# Substitutions in a nanobody against an AAA domain-containing protein

The target is an AAA domain-containing protein from Actinomycetota.

Target sequence: MSASETTVLAISLQKGGVGKTTTAINLGAALAELGFRTLIIDLDPQGNASSGLGVRPPEDAPTIADVLRREETLDSIIEPTAEKNLFVAPAPTGQMLAEVEAQLVAEMFPQPRLKDAIDACRDDWDYVLLDCPPTLGRLTVNAFMAADAILAPVQCQYFALEGLRDLSDVVKQVRSALNPNLEIAHYLLTMSEGSKKLSSEVEAELRSAYGDKVFRSSIPYNVKLAEAPSMERSVLKHASTSKGAKAYRDVAKELSHGRTPKAR

Starting nanobody, numbered sequentially rather than by an antibody scheme: QVQLQESGGGLVQAGGSLRLSCAASGSTSKLDAMGWYRQAPGKQRELVAAIILDFLLTYANSVKGRFTISRDNAANTVYLQMNSLKPEDTAVYYCNVRRFLPGFGYDSYWGQGTQVTVSS

The predicted pose of the binder on its target:
Amino acid sequence: MSASETTVLAISLQKGGVGKTTTAINLGAALAELGFRTLIIDLDPQGNASSGLGVRPPEDAPTIADVLRREETLDSIIEPTAEKNLFVAPAPTGQMLAEVEAQLVAEMFPQPRLKDAIDACRDDWDYVLLDCPPTLGRLTVNAFMAADAILAPVQCQYFALEGLRDLSDVVKQVRSALNPNLEIAHYLLTMSEGSKKLSSEVEAELRSAYGDKVFRSSIPYNVKLAEAPSMERSVLKHASTSKGAKAYRDVAKELSHGRTPKAR
Amino acid sequence: QVQLQESGGGLVQAGGSLRLSCAASGSTSKLDAMGWYRQAPGKQRELVAAIILDFLLTYANSVKGRFTISRDNAANTVYLQMNSLKPEDTAVYYCNVRRFLPGFGYDSYWGQGTQVTVSS
Repeated sequence: MSASETTVLAISLQKGGVGKTTTAINLGAALAELGFRTLIIDLDPQGNASSGLGVRPPEDAPTIADVLRREETLDSIIEPTAEKNLFVAPAPTGQMLAEVEAQLVAEMFPQPRLKDAIDACRDDWDYVLLDCPPTLGRLTVNAFMAADAILAPVQCQYFALEGLRDLSDVVKQVRSALNPNLEIAHYLLTMSEGSKKLSSEVEAELRSAYGDKVFRSSIPYNVKLAEAPSMERSVLKHASTSKGAKAYRDVAKELSHGRTPKAR
Repeated sequence: QVQLQESGGGLVQAGGSLRLSCAASGSTSKLDAMGWYRQAPGKQRELVAAIILDFLLTYANSVKGRFTISRDNAANTVYLQMNSLKPEDTAVYYCNVRRFLPGFGYDSYWGQGTQVTVSS
């Protein structure tokens, strides 16, 4: 039955960087290429998911900041990308998401602002990917309240497991208090610019610790992944035969295994 | 049921310091938010500071940089260190504890209040 249900997936890691937003863009594009209607919600104050897909709202246009203030619906701000089935709810330019974060600080009981907004149009989507901010603050808690699961991109470096501890602690608190079904359901091994190969020792530890939650495919270092945002497109369009494009296609197939796109 | 015992209020000269304590007892296995409100005569009760889910901190703009909230989870106690006190900080300070419930509701428990008076 539930092959047509919407999956809301928060993409989060303990530090900001290209791995989080790169994954949101390219996994989203790979899911869209498979025929899934895929929405990326850009919650990062830098707005890199929006700009990396060529979506730059005018200064006075509504964005995700207005949705979080409950001034606009999510549906009213969604923009198509140049890639079929791939859509973005854009981040604002400037400081507006930081201002929203500051406004949320006054809430002693976190309000489910993003969840409510997604629920109002949930059935329109196969996948909703939340490109979370690099901090574990109020915007991230809002994303975690809305998410069905978390996908953690993990740089496969010597101290990688220590970097997951803060995320795991926050997830436990949010699960206990606000979203009982939330878990880190997926770990995606990535290589940094400074390393072109995975450390076999670190990879083995991660797979031993997290088992089947670790994607079989990992994301290699690939210069085309770094180039693609400046061309305002995913690596699947920028360099379709590259190692990076192939890796994200494989991850999308693993993630969506057994599912078919909703009928339109 | 959660019972709250507040302490540490009193009279202090402007520029001085006080430390408020609030110990929770009873059904304390899940206290998702702990914090302090204050109410000056003729004014609405306002949130002063809180710790939410053990990692989210909240401070009213009027106390940032002067007040520090902290929590001792083993003792189920929340503290408010109040430095550089001003006459405008004069109020009854109330401890508040919340237990979050499924469906985005919460239980809320209040202390009886402790008076803080800052003389010029």

Nothing here is measured: all structures and effects on binding are a model's predictions.

Variant 1. G35V/I52N has much lower predicted affinity than the starting design, which remains the running best. Originally, G35 in CDR1 grazes target M108, while I52 in CDR2 rests against target M108 and P110. The variant cannot be placed reliably on the target. Valine may crowd the methionine, or asparagine may spoil its nonpolar surroundings, but the effects cannot be separated.

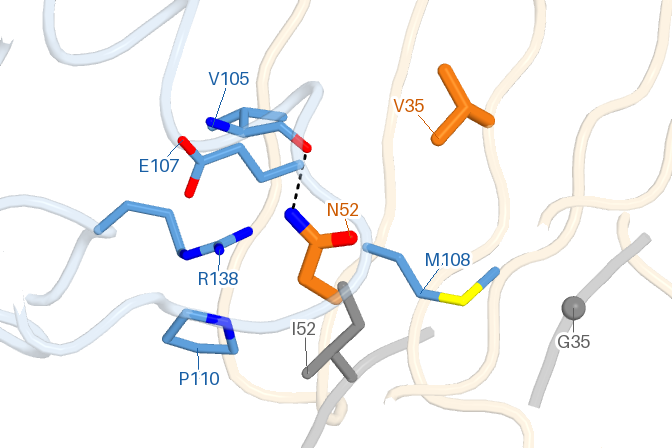
G35V/I52N near target M108 and P110, with old side chains gray, new ones orange and target residues blue. Only one of the repeated predictions is pictured each time, with dashes for its possible hydrogen bonds; a bond that most other predictions lack is treated as absent in the text.

Variant 2. T58S is predicted to be harmless but brings no clear gain, so it is not kept. At this CDR2 position, both side chains touch target V105 and hydrogen-bond to its backbone and to target R138. Serine retains the hydroxyl, suggesting that threonine's extra methyl group contributes little.

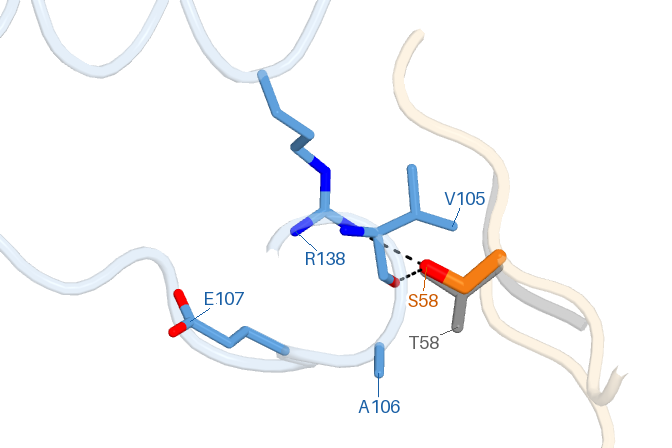
T58S beside target V105 and R138.

Variant 3. L56Y gives a large predicted loss and is dropped. The CDR2 tyrosine keeps leucine's contacts with target G137, R138 and V141, and adds a hydrogen bond to the backbone of target L136. However, binder F55 loses target V141, and binder N96 loses target M108. The bulkier ring may disturb packing that is worth more than the new bond.

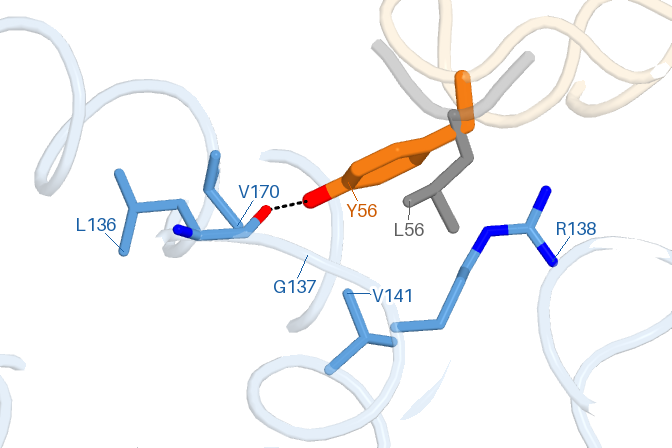
L56Y among target L136, G137, R138 and V141.

Variant 4. With D32N/D54N, predicted affinity is higher, and this becomes the running best. Position 32 in CDR1 lies against target A177 before and after. In CDR2, D54 only brushes target Q173, whereas N54 packs against it and forms a hydrogen bond. That amide pairing is a plausible source of the gain, although removing negative charge at either position could also matter.

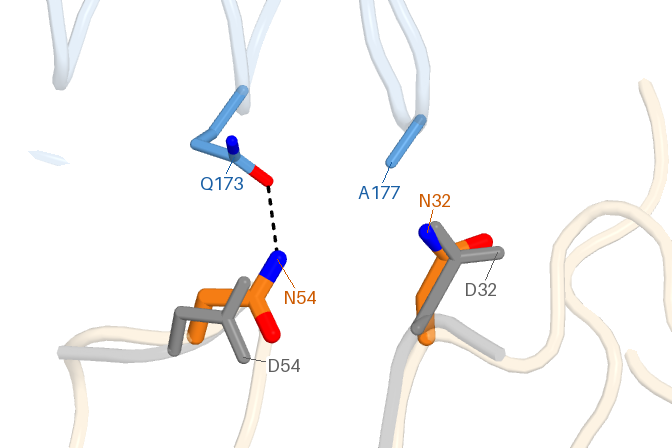
D32N/D54N with target Q173 and A177.

Variant 5. Y106V is predicted to be harmful, so tyrosine stays. Y106 in CDR3 leans on target F109, while valine finds no lasting contact, probably because it is too short. Elsewhere, binder N32 parts from target A177, and binder F104 from target K115.

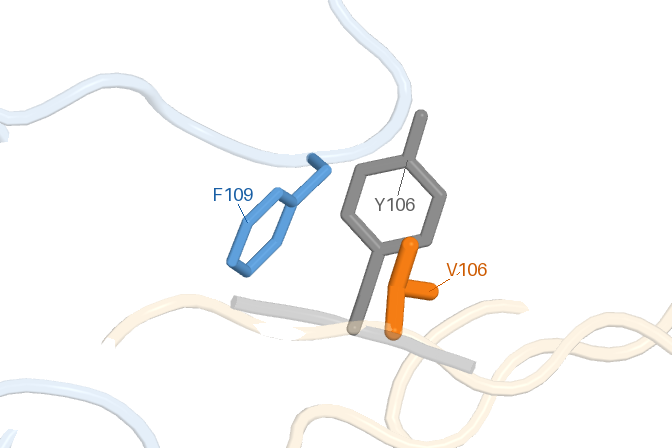
Y106V next to target F109.

Variant 6. Predicted affinity is far lower for L53V/F104V, which is set aside. In the running best, L53 in CDR2 touches target L178, and F104 in CDR3 nestles among target F109, P112, K115 and M145. The model finds no convincing arrangement for the variant. Both positions remain hydrophobic, so lost reach or shape at either is the likelier explanation.

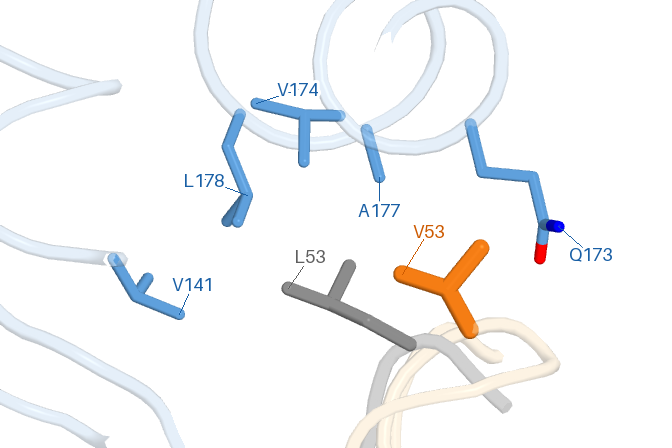
L53V near target V174, A177 and L178.

Variant 7. R98Q brings a predicted gain and joins the running best. This CDR3 residue lies against target M108 as either arginine or glutamine. Binder L47 picks up target A106, but binder Y37 loses target M108, binder I52 loses target P110, and binder T58 loses its bond to the backbone of target V105. These contacts do not explain the gain; a neutral side chain may simply suit the nonpolar methionine better.

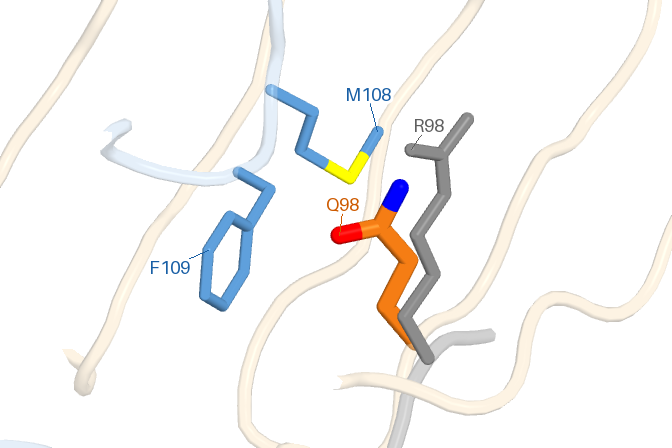
R98Q beside target M108 and F109.

Variant 8. N96S/Y106L is predicted to be very harmful and is not carried forward. In CDR3, serine scarcely reaches target M108, which asparagine packed against, while leucine preserves the contact with target F109. Binder Y37 and I52 regain target M108 and P110, but binder L47, F100 and F104 lose target A106, P110 and P112, respectively. The smaller side chains may change how CDR3 sits, and either could be responsible.

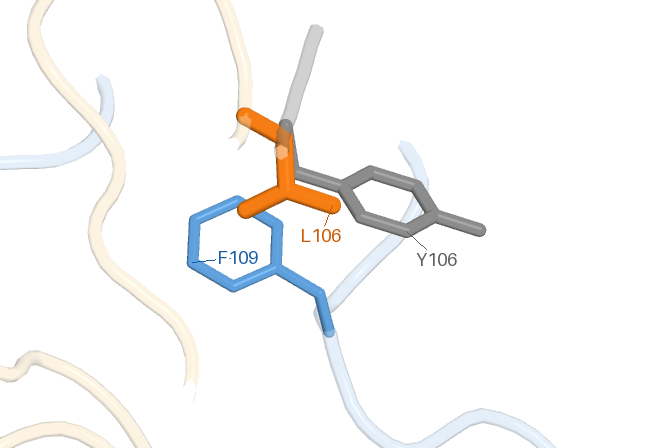
Y106L next to target F109.

Variant 9. L53A causes a large predicted loss, leaving the running best unchanged. Binder L53 rests on V174 and L178 of a target helix, and with alanine the complex can no longer be modelled confidently. This single substitution isolates the leucine's importance, which probably comes from covering that hydrophobic surface as a methyl group cannot.

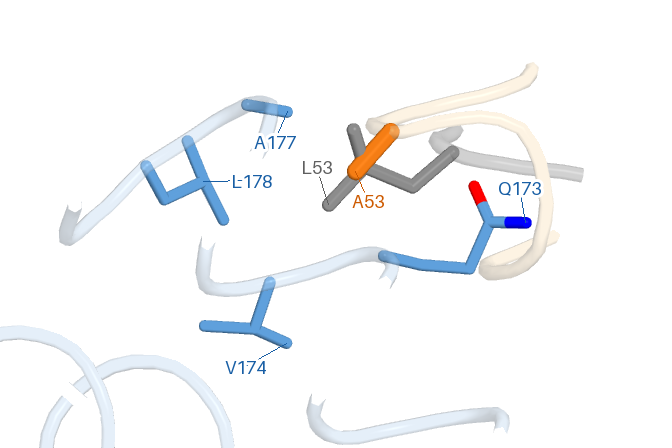
L53A facing target V174 and L178.

Variant 10. L56E/T58N/N96I is predicted to be helpful and becomes the running best. Binder L56 by now contacts only target G137; glutamate keeps that contact and adds packing and a salt bridge with target R138. Binder N58 still touches target V105 but lacks threonine's hydrogen bond to target R138. Binder I96 meets target M108 as asparagine did, now with a nonpolar side chain. Charge pairing and a better hydrophobic match could both contribute, though no substitution is tested alone.

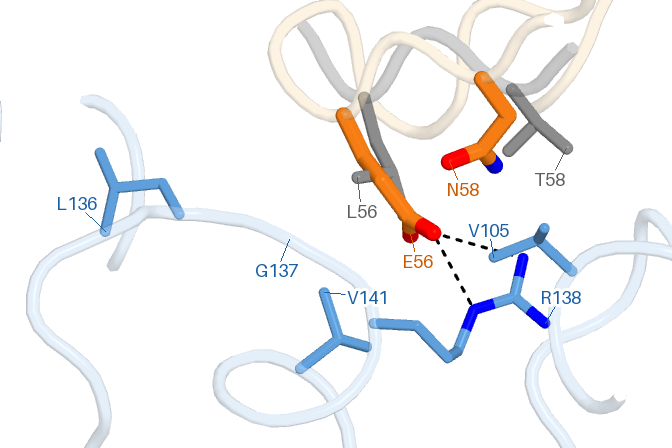
L56E/T58N with target V105, G137 and R138.

Variant 11. For L53P/N54M/F104E, predicted affinity is much lower, and none is kept. No dependable complex emerges, so only the old contacts offer clues. Proline may distort CDR2 where leucine covered target V174 and L178, and methionine cannot reproduce asparagine's hydrogen bond to target Q173. Glutamate puts a charge where binder F104 met the nonpolar target residues F109, P112 and M145, a likely cost even with target K115 nearby.

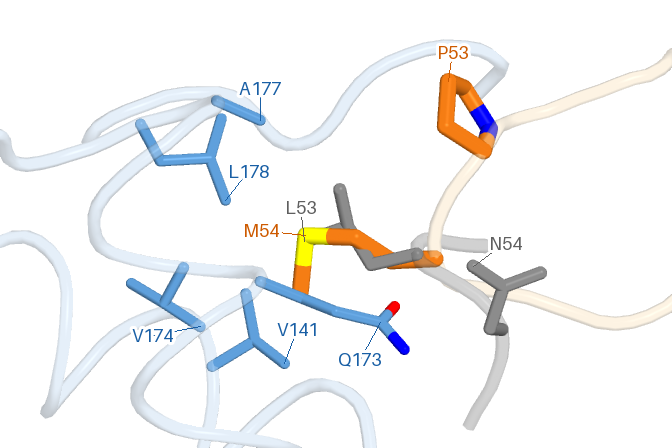
L53P/N54M near target Q173, V174 and L178.

Variant 12. N58L/Y106I produces a large predicted loss and is discarded. The new side chains still touch target V105 and F109, respectively. Binder E56 trades packing with target G137 for a hydrogen bond to the backbone of target R138, and binder F100 gains target A177. The contacts do not account for the loss. Still, valine, leucine and isoleucine at binder position 106 all accompany predicted losses, hinting that target F109 prefers an aromatic partner.

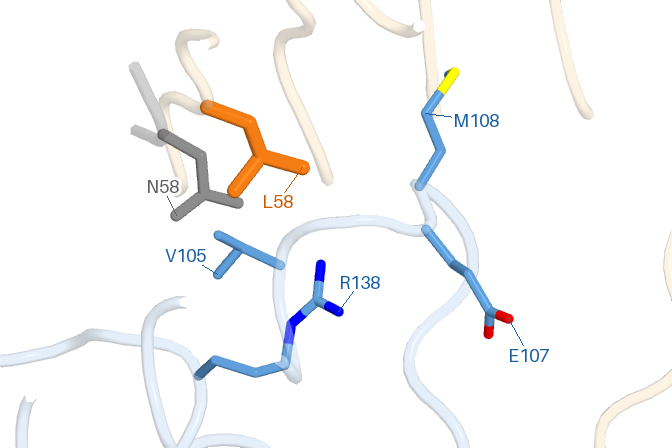
N58L near target V105 and R138.

Variant 13. N32I/F55G/Q98E is predicted to be strongly harmful, so the running best stands. Beforehand, binder N32 only skims target A177, but F55 in CDR2 fits among target L136, V141, V170, Q173 and V174. Binder Q98 touches target M108 and hydrogen-bonds to the backbone of target F109. The variant's placement is uncertain. Losing the ring is an obvious suspect, though a negative charge beside target M108, or the new isoleucine, could add to the cost.

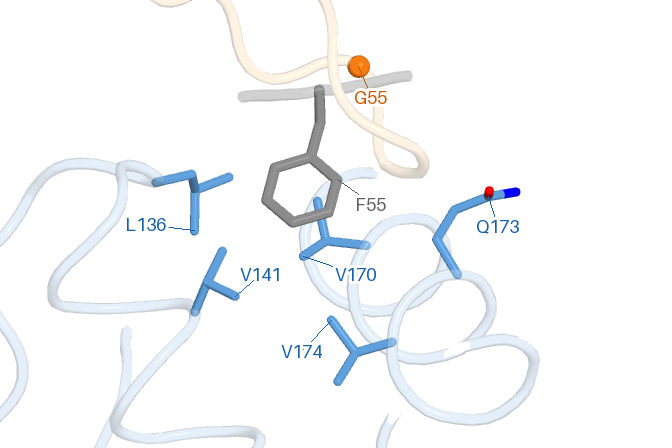
F55G, laid onto the earlier design's pose, among target L136, V141, V170, Q173 and V174.

Variant 14. A33G/F100Y has far lower predicted affinity and is rejected. A33 in CDR1 makes only glancing contact with target M108, while F100 in CDR3 sits against target F109, P110 and L178. The model cannot settle how the variant would bind. Tyrosine's hydroxyl may be poorly accommodated among these nonpolar residues, or glycine may loosen CDR1.

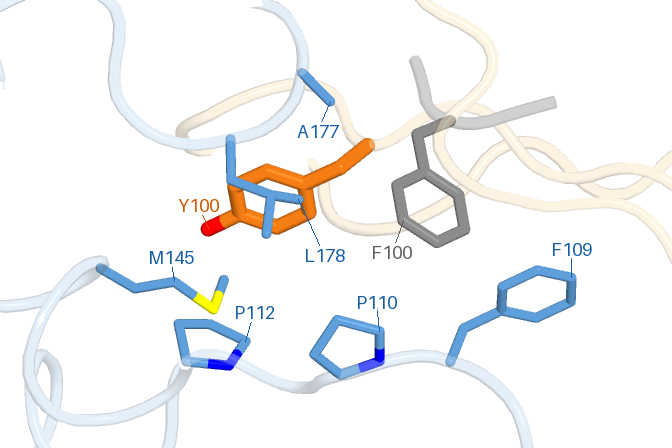
F100Y among target F109, P110 and L178.

Variant 15. N32R/F104V/G105S gives a large predicted loss and is not adopted. Binder N32 and G105 lie at the fringes of target A177 and F109, whereas binder F104 is well enclosed. With no trustworthy geometry for the variant, the cause is uncertain. F104V also appears in variant 6, which points toward the missing ring, but it is never tested alone.

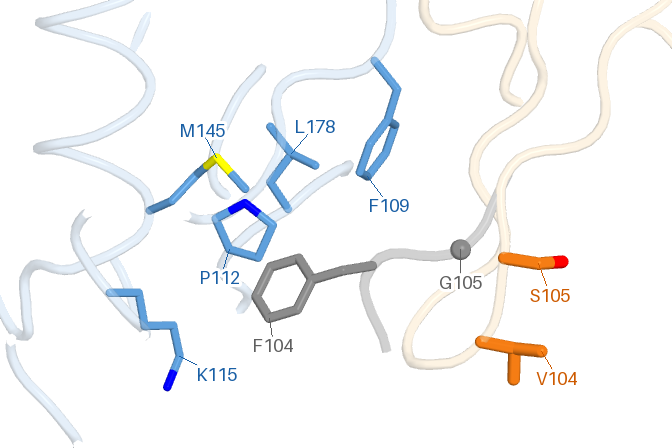
F104V/G105S, laid onto the earlier design's pose, near target F109, P112, K115 and M145.

The overall best is variant 10, which carries D32N/D54N/L56E/T58N/N96I/R98Q. Its predicted affinity is much higher than the starting design's, and its interface is modelled with confidence.

Final sequence: QVQLQESGGGLVQAGGSLRLSCAASGSTSKLNAMGWYRQAPGKQRELVAAIILNFELNYANSVKGRFTISRDNAANTVYLQMNSLKPEDTAVYYCIVQRFLPGFGYDSYWGQGTQVTVSS

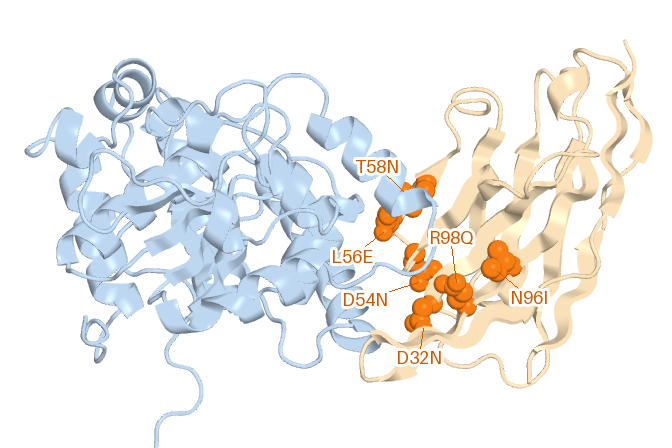
The final complex, with the target pale blue, the binder pale orange and side chains that differ from the start as orange spheres.

The predictions favor a binder that covers this target's hydrophobic loop and neighboring helices. Target M108 is surrounded by binder framework residues Y37 and L47, together with A50, I52, I96 and Q98, and neutral glutamine is preferred to arginine at 98. Target F109 appears to suit the aromatic rings of binder F100, F104 and Y106. Against the helical surface around target V174, the favored side chains are large and nonpolar, as in binder L53 and F55. The evidence is direct for L53 and Y106, while that for the phenylalanines comes from combined substitutions.

Polar binder residues appear favored where they have partners: an amide at 54 for target Q173, and an acid at 56 for target R138. Binder position 58 accepts small polar side chains. The predictions argue against shrinking the hydrophobic anchors, making them more polar, or putting a bulky tyrosine at 56, even when it adds a hydrogen bond.